# Shaping a minibinder against PhoP

The target is PhoP, the alkaline phosphatase synthesis transcriptional regulatory protein from Roseobacteraceae, and the binder is a helical miniprotein of 89 residues.

Target sequence: MDGQLKRIAYVEDDADIRELTELALTQIGGYDVAVYASGPEALARITAFQPDMVLLDVMMPEMDGPEVFERLNRIDAIRPVPKAFMTAKARRDEIEGLIAIGAVGVIAKPFDPMTLSSQVLDLWKSTAHAA

Starting design: RKRKRRDEEDEEDDRDRRRKLREIFRELFRFLRQGDGEDFLKLLRRLKEIMRKRKNRDKDDERRRDKFEQLAEMFERLREFLKERFRAR

The two are predicted to dock like this:
Amino acid sequence: MDGQLKRIAYVEDDADIRELTELALTQIGGYDVAVYASGPEALARITAFQPDMVLLDVMMPEMDGPEVFERLNRIDAIRPVPKAFMTAKARRDEIEGLIAIGAVGVIAKPFDPMTLSSQVLDLWKSTAHAA
Amino acid sequence: RKRKRRDEEDEEDDRDRRRKLREIFRELFRFLRQGDGEDFLKLLRRLKEIMRKRKNRDKDDERRRDKFEQLAEMFERLREFLKERFRAR
């Protein structure tokens, strides 16, 4: 877990947003990215990927981001992995609520594909794992 | 042509749309990495047409409309960056 941000897991139900975001992170950021179309898919597969960071869309059908977050924290290998939310609602109280449950931060949507990789790195650097 | 076919044809159209969009994305990111693109304006027109079709498909579902608007804004930011890059050439 220590050292360098390399592997990013990303959960997003919209196929086009998922594809564009993956390409931004791989092509601009140089990261190794695994994408999942739903919470259940992520829960089934994320441990084998061994992510250094998890990005969760908040608004998803059936299992939303906060529920995925809670369930990921029940997996021993994933519990210490920094997790950030991607949300269209950037009100301070909503952000504070997501931080209070343990997220390392939030990324506002819509995000800029050209700057997303630096935003993710900044959040990751703010965690004990970067030290 | 309007037809009475079922979900199979809609799924094929959606799969075809996703394949075309993936190709456009890869070409756009190739332009970013290599700084070389031959027909940038034609690529933007293809993207606009694909987005128009998605907008029409998604118009009757609030959640899908919200996702479309997020994607459209992401494209606009990418488009502005690319225009600035090629104008400065």
């Amino acid at each position: 877990m220590d050292g360098q941000l390399k592997r990013i897991a990303y959960v997003e139900d919209d196929a086009d947003i998922r594809e564009l975001t993956e390409l931004a992170l791989t092509q601009i950021g140089g990261y190794d990215v695994a994408v999942y179309a739903s919470g259940p898919e992520a829960l089934a597969r994320i441990t084998a990927f061994q992510p250094d960071m998890v990005l969760l869309d908040v608004m998803m059908p059936e299992m939303d981001g906060p529920e995925v977050f809670e369930r990921l924290n029940r997996i021993d290998a994933i519990r210490p992995v920094p997790k950030a939310f991607m949300t269209a609602k950037a009100r301070r109280d909503e952000i504070e609520g997501l931080i209070a449950i343990g997220a390392v931060g939030v990324i506002a949507k819509p995000f800029d594909p050209m700057t997303l990789s630096s935003q993710v790195l900044d959040l990751w650097k703010s965690t004990a794992h970067a030290a | 042509r309007k037809r009475k076919r079922r979900d199979e044809e809609d799924e094929e159209d959606d799969r075809d749309r996703r394949r075309k969009l993936r190709e456009i994305f890869r070409e756009l990111f190739r332009f970013l990495r290599q700084g070389d693109g031959e027909d940038f304006l034609k690529l933007l027109r293809r993207l606009k047409e694909i987005m128009r079709k998605r907008k029409n498909r998604d118009k009757d579902d609030e959640r899908r409309r919200d996702k479309f608007e997020q994607l459209a804004e992401m494209f606009e930011r990418l488009r502005e960056f690319l225009k600035e890059r090629f104008r400065a050439r």

The starting design lays its first and third helices against a target helix and neighboring loops. Binder Phe25, Phe29, Met74 and Phe75 gather around target Leu20, while binder Leu32, Leu78 and Phe81 meet target Met114. Nearby, binder Arg17, Arg54, Arg63 and Lys67 form salt bridges with an acidic patch that includes target Asp13, Asp14 and Asp16.

All structures and effects described here are predictions from a structural model, plausible but untested by experiment. Each design is made from, and compared with, the best design so far, and substitutions always refer to the binder.

## Design 1: R63Y, D66M, R77M

With R63Y, D66M and R77M, predicted affinity increases. Tyr63 gives up arginine's salt bridge to target Asp13, but hydrogen-bonds to that residue and to the Met59 backbone while still resting on Pro61. Met66 only grazes target Met59, and Met77 adds target Pro110 to an existing Asp112 contact. Less charged side chains may suit these partly nonpolar loops. All three are carried forward.

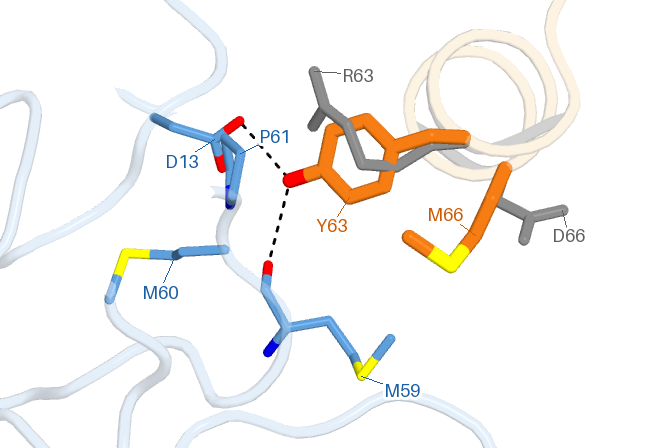
R63Y and D66M near target Asp13, Met59 and Pro61, with old side chains gray, new ones orange and target residues blue. Each close-up shows one of several predicted models, with close polar atoms joined by dashes; some don't hold up in repeat predictions, and the text doesn't count them.

## Design 2: F25L, Q70E

The design carrying F25L and Q70E is predicted to bind much more tightly. Leu25 keeps phenylalanine's contacts with target Leu20 and Leu23 but leaves Glu19. Glu70 turns a hydrogen bond with target Lys109 into a salt bridge. Charge pairing and a more compact hydrophobic side chain could both contribute. This becomes the best design so far.

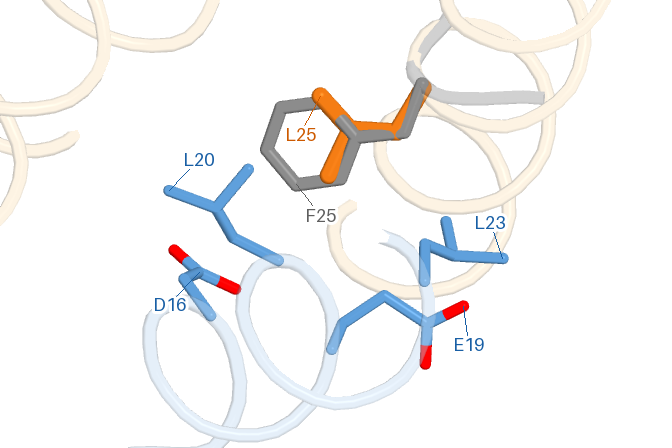
F25L beside target Glu19, Leu20 and Leu23.

## Design 3: R22H, R54A, F81S

The predicted effect of R22H, R54A and F81S is negative. His22 hydrogen-bonds to target Asp16 but lacks arginine's salt bridge to Glu19, and Ala54 loses the bridges to target Asp14 and Asp16. Ser81 gains a hydrogen bond to target Asp112 while offering Met114 a smaller surface. Other binder arginines form new salt bridges, apparently without compensating. Design 2 stands.

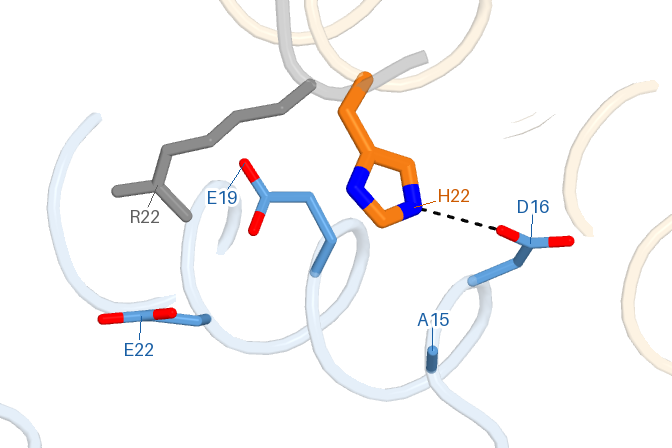
R22H near target Ala15, Asp16 and Glu19.

## Design 4: R33K, R54K, Y63F

R33K, R54K and Y63F leave predicted affinity about the same. The lysines preserve the arginines' interactions, with target Gln27 at position 33 and target Asp14 and Asp16 at position 54. Phe63 has no hydroxyl for hydrogen bonding and instead lies against target Met59, Met60 and Pro61, perhaps a fair exchange. The substitutions are not kept.

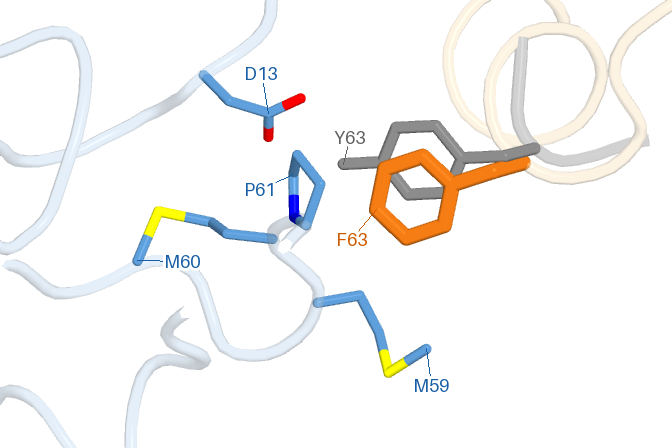
Y63F among target Asp13, Met59, Met60 and Pro61.

## Design 5: Y63I, E70L, F81K

Combining Y63I, E70L and F81K gives a design that comes out behind in the prediction. Ile63 loses steady contact with the target, suggesting that hydrophobicity alone cannot replace a ring's reach. Leu70 touches target Ala88, Lys109 and Pro110 but cannot form a salt bridge, while Lys81 still meets target Met114. Design 2 remains the base.

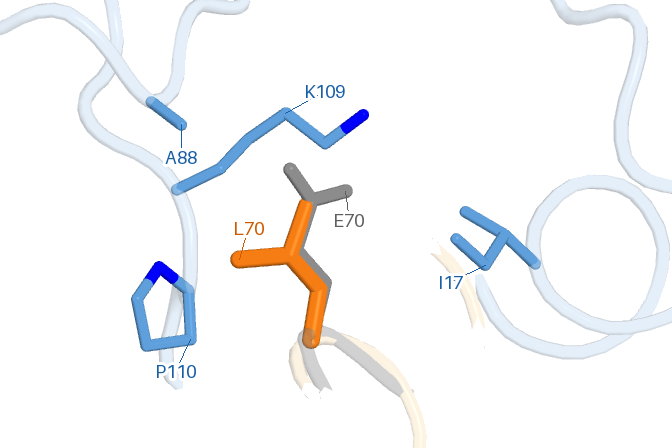
E70L beside target Ala88, Lys109 and Pro110.

## Design 6: R33S, E70Q, L78W

Predicted affinity decreases with R33S, E70Q and L78W. The short Ser33 no longer reaches target Gln27, and Gln70 reduces the salt bridge with target Lys109 to a hydrogen bond. Trp78 contacts target Leu20 and Pro113, where leucine only brushed Met114. That added packing may not offset the polar losses, and the set is dropped.

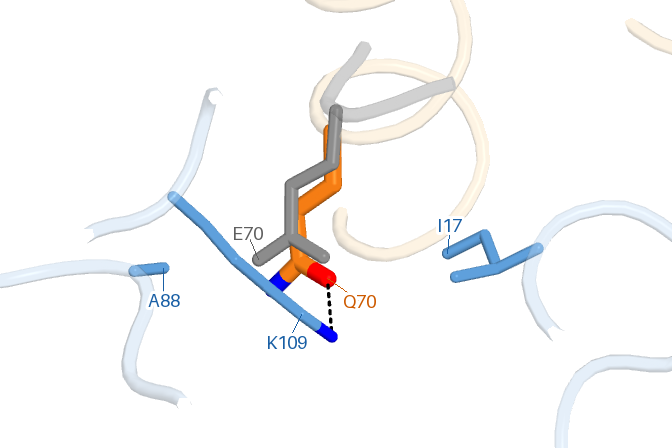
E70Q near target Ala88 and Lys109.

## Design 7: L21R, R22S

After L21R and R22S, the binder is predicted to bind more weakly. Arg21 adds a salt bridge to leucine's contact with target Asp16, but binder Arg17 loses its own, so the bridge seems merely to change hands. Ser22 holds target Glu19 by a hydrogen bond instead of a salt bridge, though binder Arg26 now pairs with it. Neither is kept.

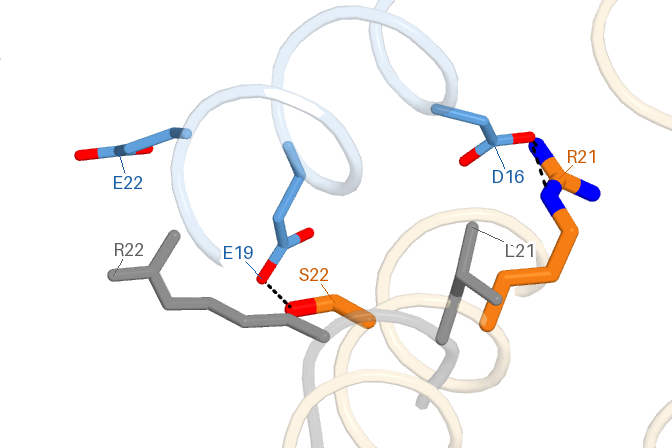
L21R and R22S facing target Asp16, Glu19 and Glu22.

## Design 8: L21R, L32W, L78F

L21R, L32W and L78F have a strongly negative predicted effect. Arg21 again takes over target Asp16 from binder Arg17. Trp32 reaches target Ile28 as well as Met114, and Phe78 settles against Met114. Binder Met74, however, loses target Leu20, so the larger rings may disturb the central packing. Design 2 stays ahead.

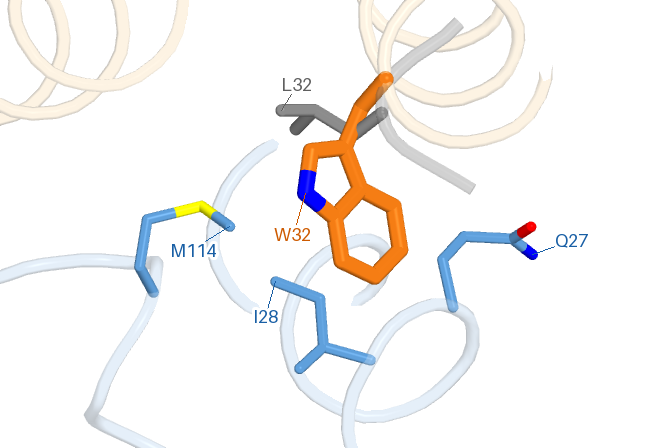
L32W near target Gln27, Ile28 and Met114.

## Design 9: R18Y, M77Q

With R18Y and M77Q, the prediction is essentially unchanged. Tyr18 keeps arginine's contact with target Ala15 and adds a hydrogen bond to Glu19. Gln77 trades methionine's broad contact along target Pro110 to Pro113 for a hold on Asp112 alone, including a backbone hydrogen bond. Gains and losses may cancel, and the pair is not adopted.

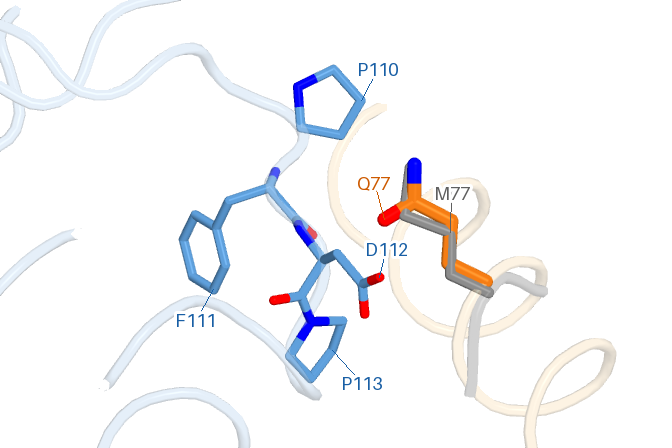
M77Q along target Pro110, Phe111, Asp112 and Pro113.

## Design 10: L25M, F29I, F75V

Predicted affinity falls sharply with L25M, F29I and F75V. Met25 keeps leucine's partners, but Ile29 loses target Leu20 and Ala24, and Val75 no longer reaches the target. Both phenylalanines covered target Leu20, so shrinking them probably leaves the hydrophobic center underfilled. These substitutions are discarded.

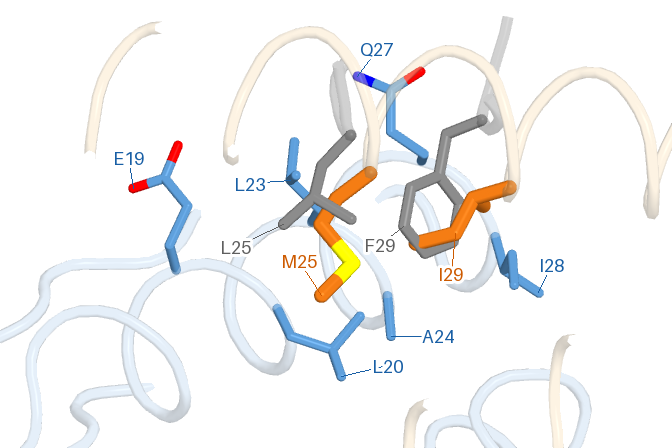
F29I and L25M against target Leu20, Leu23, Ala24, Gln27 and Ile28.

## Design 11: R17V, R33G, R54L

The design with R17V, R33G and R54L comes out far behind in the prediction. Val17 and Leu54 give up the salt bridges to target Asp16, and Leu54 also the one to Asp14. Gly33 has no side chain to offer target Gln27. Stripping positive charge from beside the acidic patch is a likely cause. Design 2 is retained.

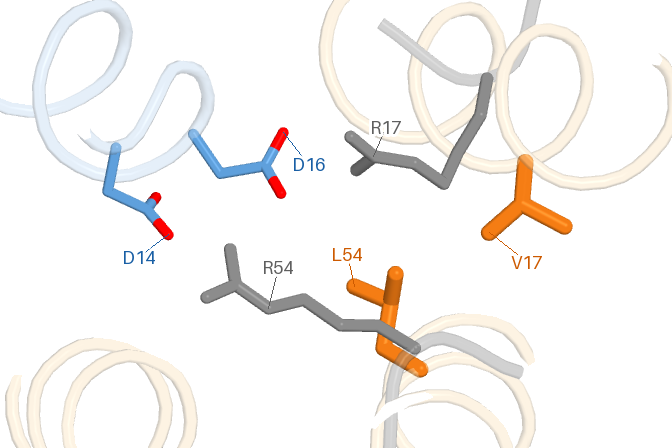
R54L and R17V opposite target Asp14 and Asp16.

## Design 12: R33M, R54Q, M74E

R33M, R54Q and M74E lower predicted affinity considerably. Met33 touches target Gln27 without arginine's hydrogen bond, and Gln54 loses its hold on the acidic patch. Glu74 hydrogen-bonds to the target Phe111 backbone but abandons Ile17, Leu20 and Pro113. A carboxylate is probably a poor match for this greasy site. None is carried forward.

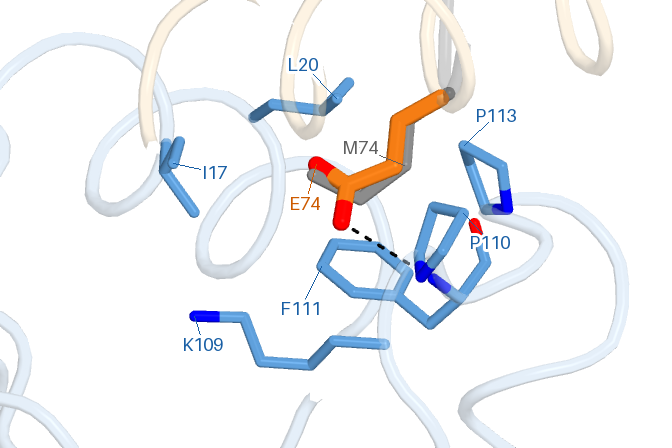
M74E among target Ile17, Leu20, Pro110, Phe111 and Pro113.

## Design 13: L25F, E73D

With L25F and E73D, the binder is predicted to bind much more weakly. Phe25 still meets target Leu20 and Leu23, and Asp73 still meets target Pro110. Binder Arg26 slips off target Leu23, but the contacts hardly explain so large a drop. A preference for leucine at 25 would fit Design 2, which stays the best design so far, though neither comparison isolates it.

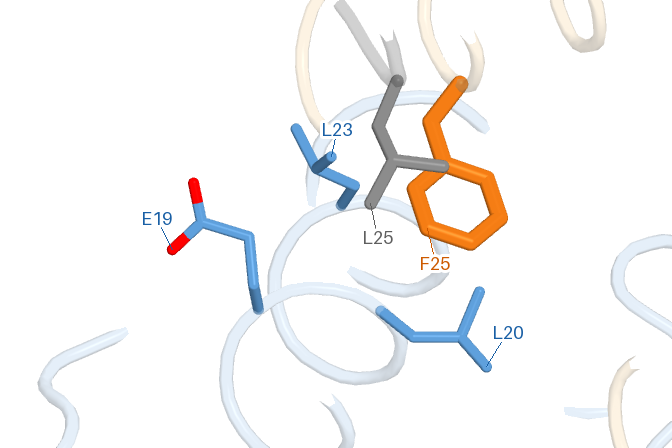
L25F beside target Glu19, Leu20 and Leu23.

## Design 14: R26Q, R33H, M74I

For R26Q, R33H and M74I, the predicted effect is negative. Gln26 keeps the contact with target Leu23, while His33 hydrogen-bonds to the target Gln27 backbone without arginine's packing. Ile74 retains most of methionine's partners but loses target Ile17, perhaps because a shorter, branched side chain reaches less far. The set is left behind.

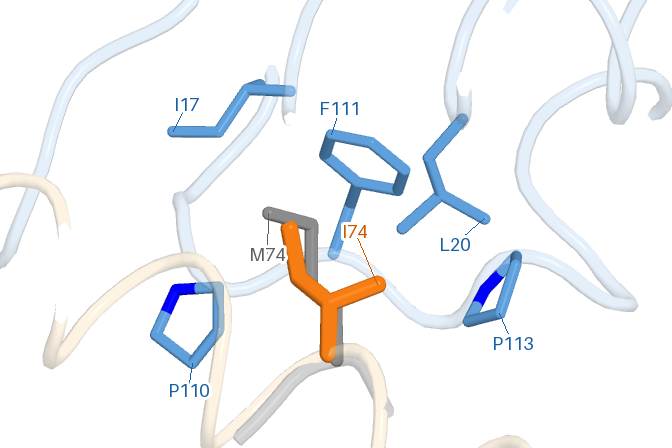
M74I near target Ile17, Leu20, Pro110 and Phe111.

## Design 15: R18S, E49D, F81W

R18S, E49D and F81W bring the design out ahead in the prediction. Ser18 only skims the target where arginine rested on Ala15, and position 49 has no steady contact before or after. Trp81 keeps target Met114 and adds packing and a hydrogen bond with Asp112. An indole offers both a broad face and a donor, making it a plausible contributor. This is the new best design so far.

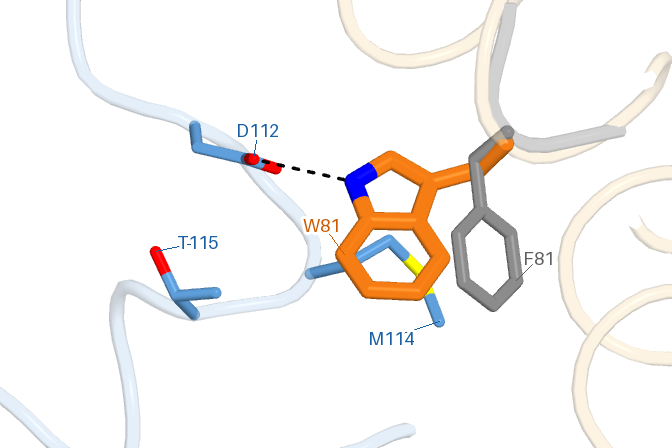
F81W beside target Asp112, Met114 and Thr115.

## Design 16: R54K, M74W, L78A

A large decrease in predicted affinity follows R54K, M74W and L78A. Lys54 pairs with target Asp16 but no longer Asp14. Trp74 hydrogen-bonds to the target Phe111 backbone and gains Pro113, yet loses Ile17 and Pro110, while Ala78 falls short of target Met114. Since R54K was tolerated in Design 4, the altered packing seems the likelier cause. Design 15 stands.

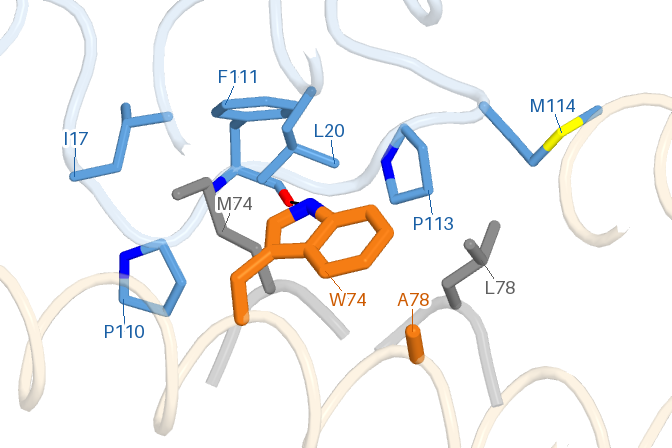
M74W and L78A near target Ile17, Leu20, Phe111 and Met114.

## Design 17: M51V, L78M

The predicted effect of M51V and L78M is strongly negative. Met78 leaves target Met114 and only grazes Leu20. Position 51 has no steady target contact with either side chain, although valine, which is less comfortable in helices, might affect the binder's own fold. Neither substitution is kept.

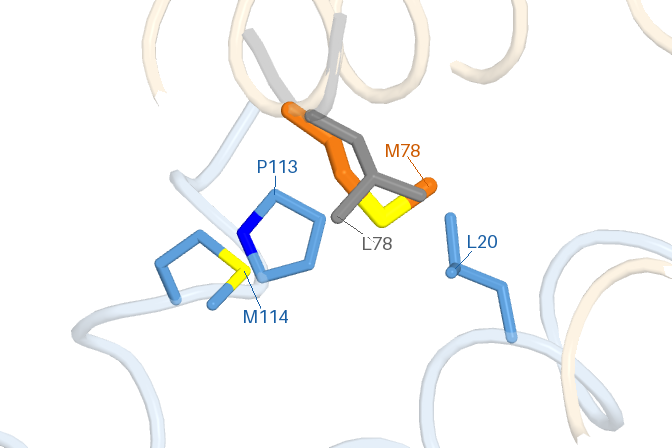
L78M near target Leu20, Pro113 and Met114.

## Design 18: E12R, L21I, L78M

With E12R, L21I and L78M, predicted affinity decreases. Position 12 stays clear of the target, and Ile21 touches target Asp16 as leucine did. Met78 again leaves target Met114, this time for Pro113, and binder Arg33 loses its hydrogen bond to the target Gln27 backbone. The recurring shift suggests that leucine fits position 78 better. These are also set aside.

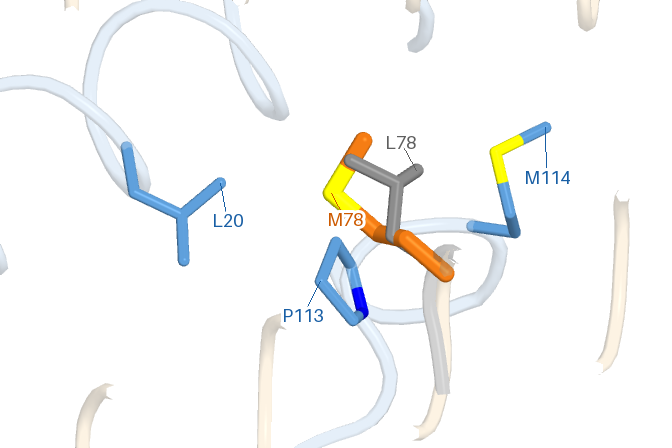
L78M with target Leu20, Pro113 and Met114.

## The final design

Design 15 is the best overall and is predicted to bind much more tightly than the start, with a confidently modelled interface. It carries R18S, F25L, E49D, R63Y, D66M, Q70E, R77M and F81W.

Final sequence: RKRKRRDEEDEEDDRDRSRKLREILRELFRFLRQGDGEDFLKLLRRLKDIMRKRKNRDKDDEYRRMKFEELAEMFEMLREWLKERFRAR

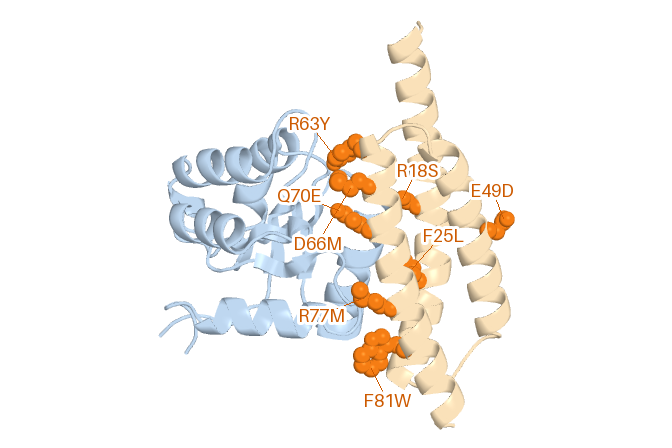
The final complex, with the target pale blue, the binder pale orange and side chains that differ from the start as orange spheres.

## What this target wants from a binder

Because substitutions came in groups, preferences at single positions are inferences. The predictions favor a fitted hydrophobic center: binder Leu25, Phe29, Met74 and Phe75 around target Leu20, with Leu32 and Leu78 against target Met114. Binder Trp81 adds a ring and a hydrogen bond donor beside target Asp112, and position 63 appears to suit an aromatic ring near target Pro61.

Around that center, the predictions favor complementary charge: positive side chains at binder positions 17, 22 and 54 facing target Asp14, Asp16 and Glu19, and glutamate at 70 facing target Lys109. A long, basic donor at 33 suits target Gln27. Binder Lys67 and Leu71 also carry the interface but were never varied.

The patterns to avoid are removing those charges, shrinking the central phenylalanines, and replacing Met74 or Leu78, whether with charged, bulkier or differently shaped side chains. In these predictions, a new contact is often of little use when an established one is lost alongside it.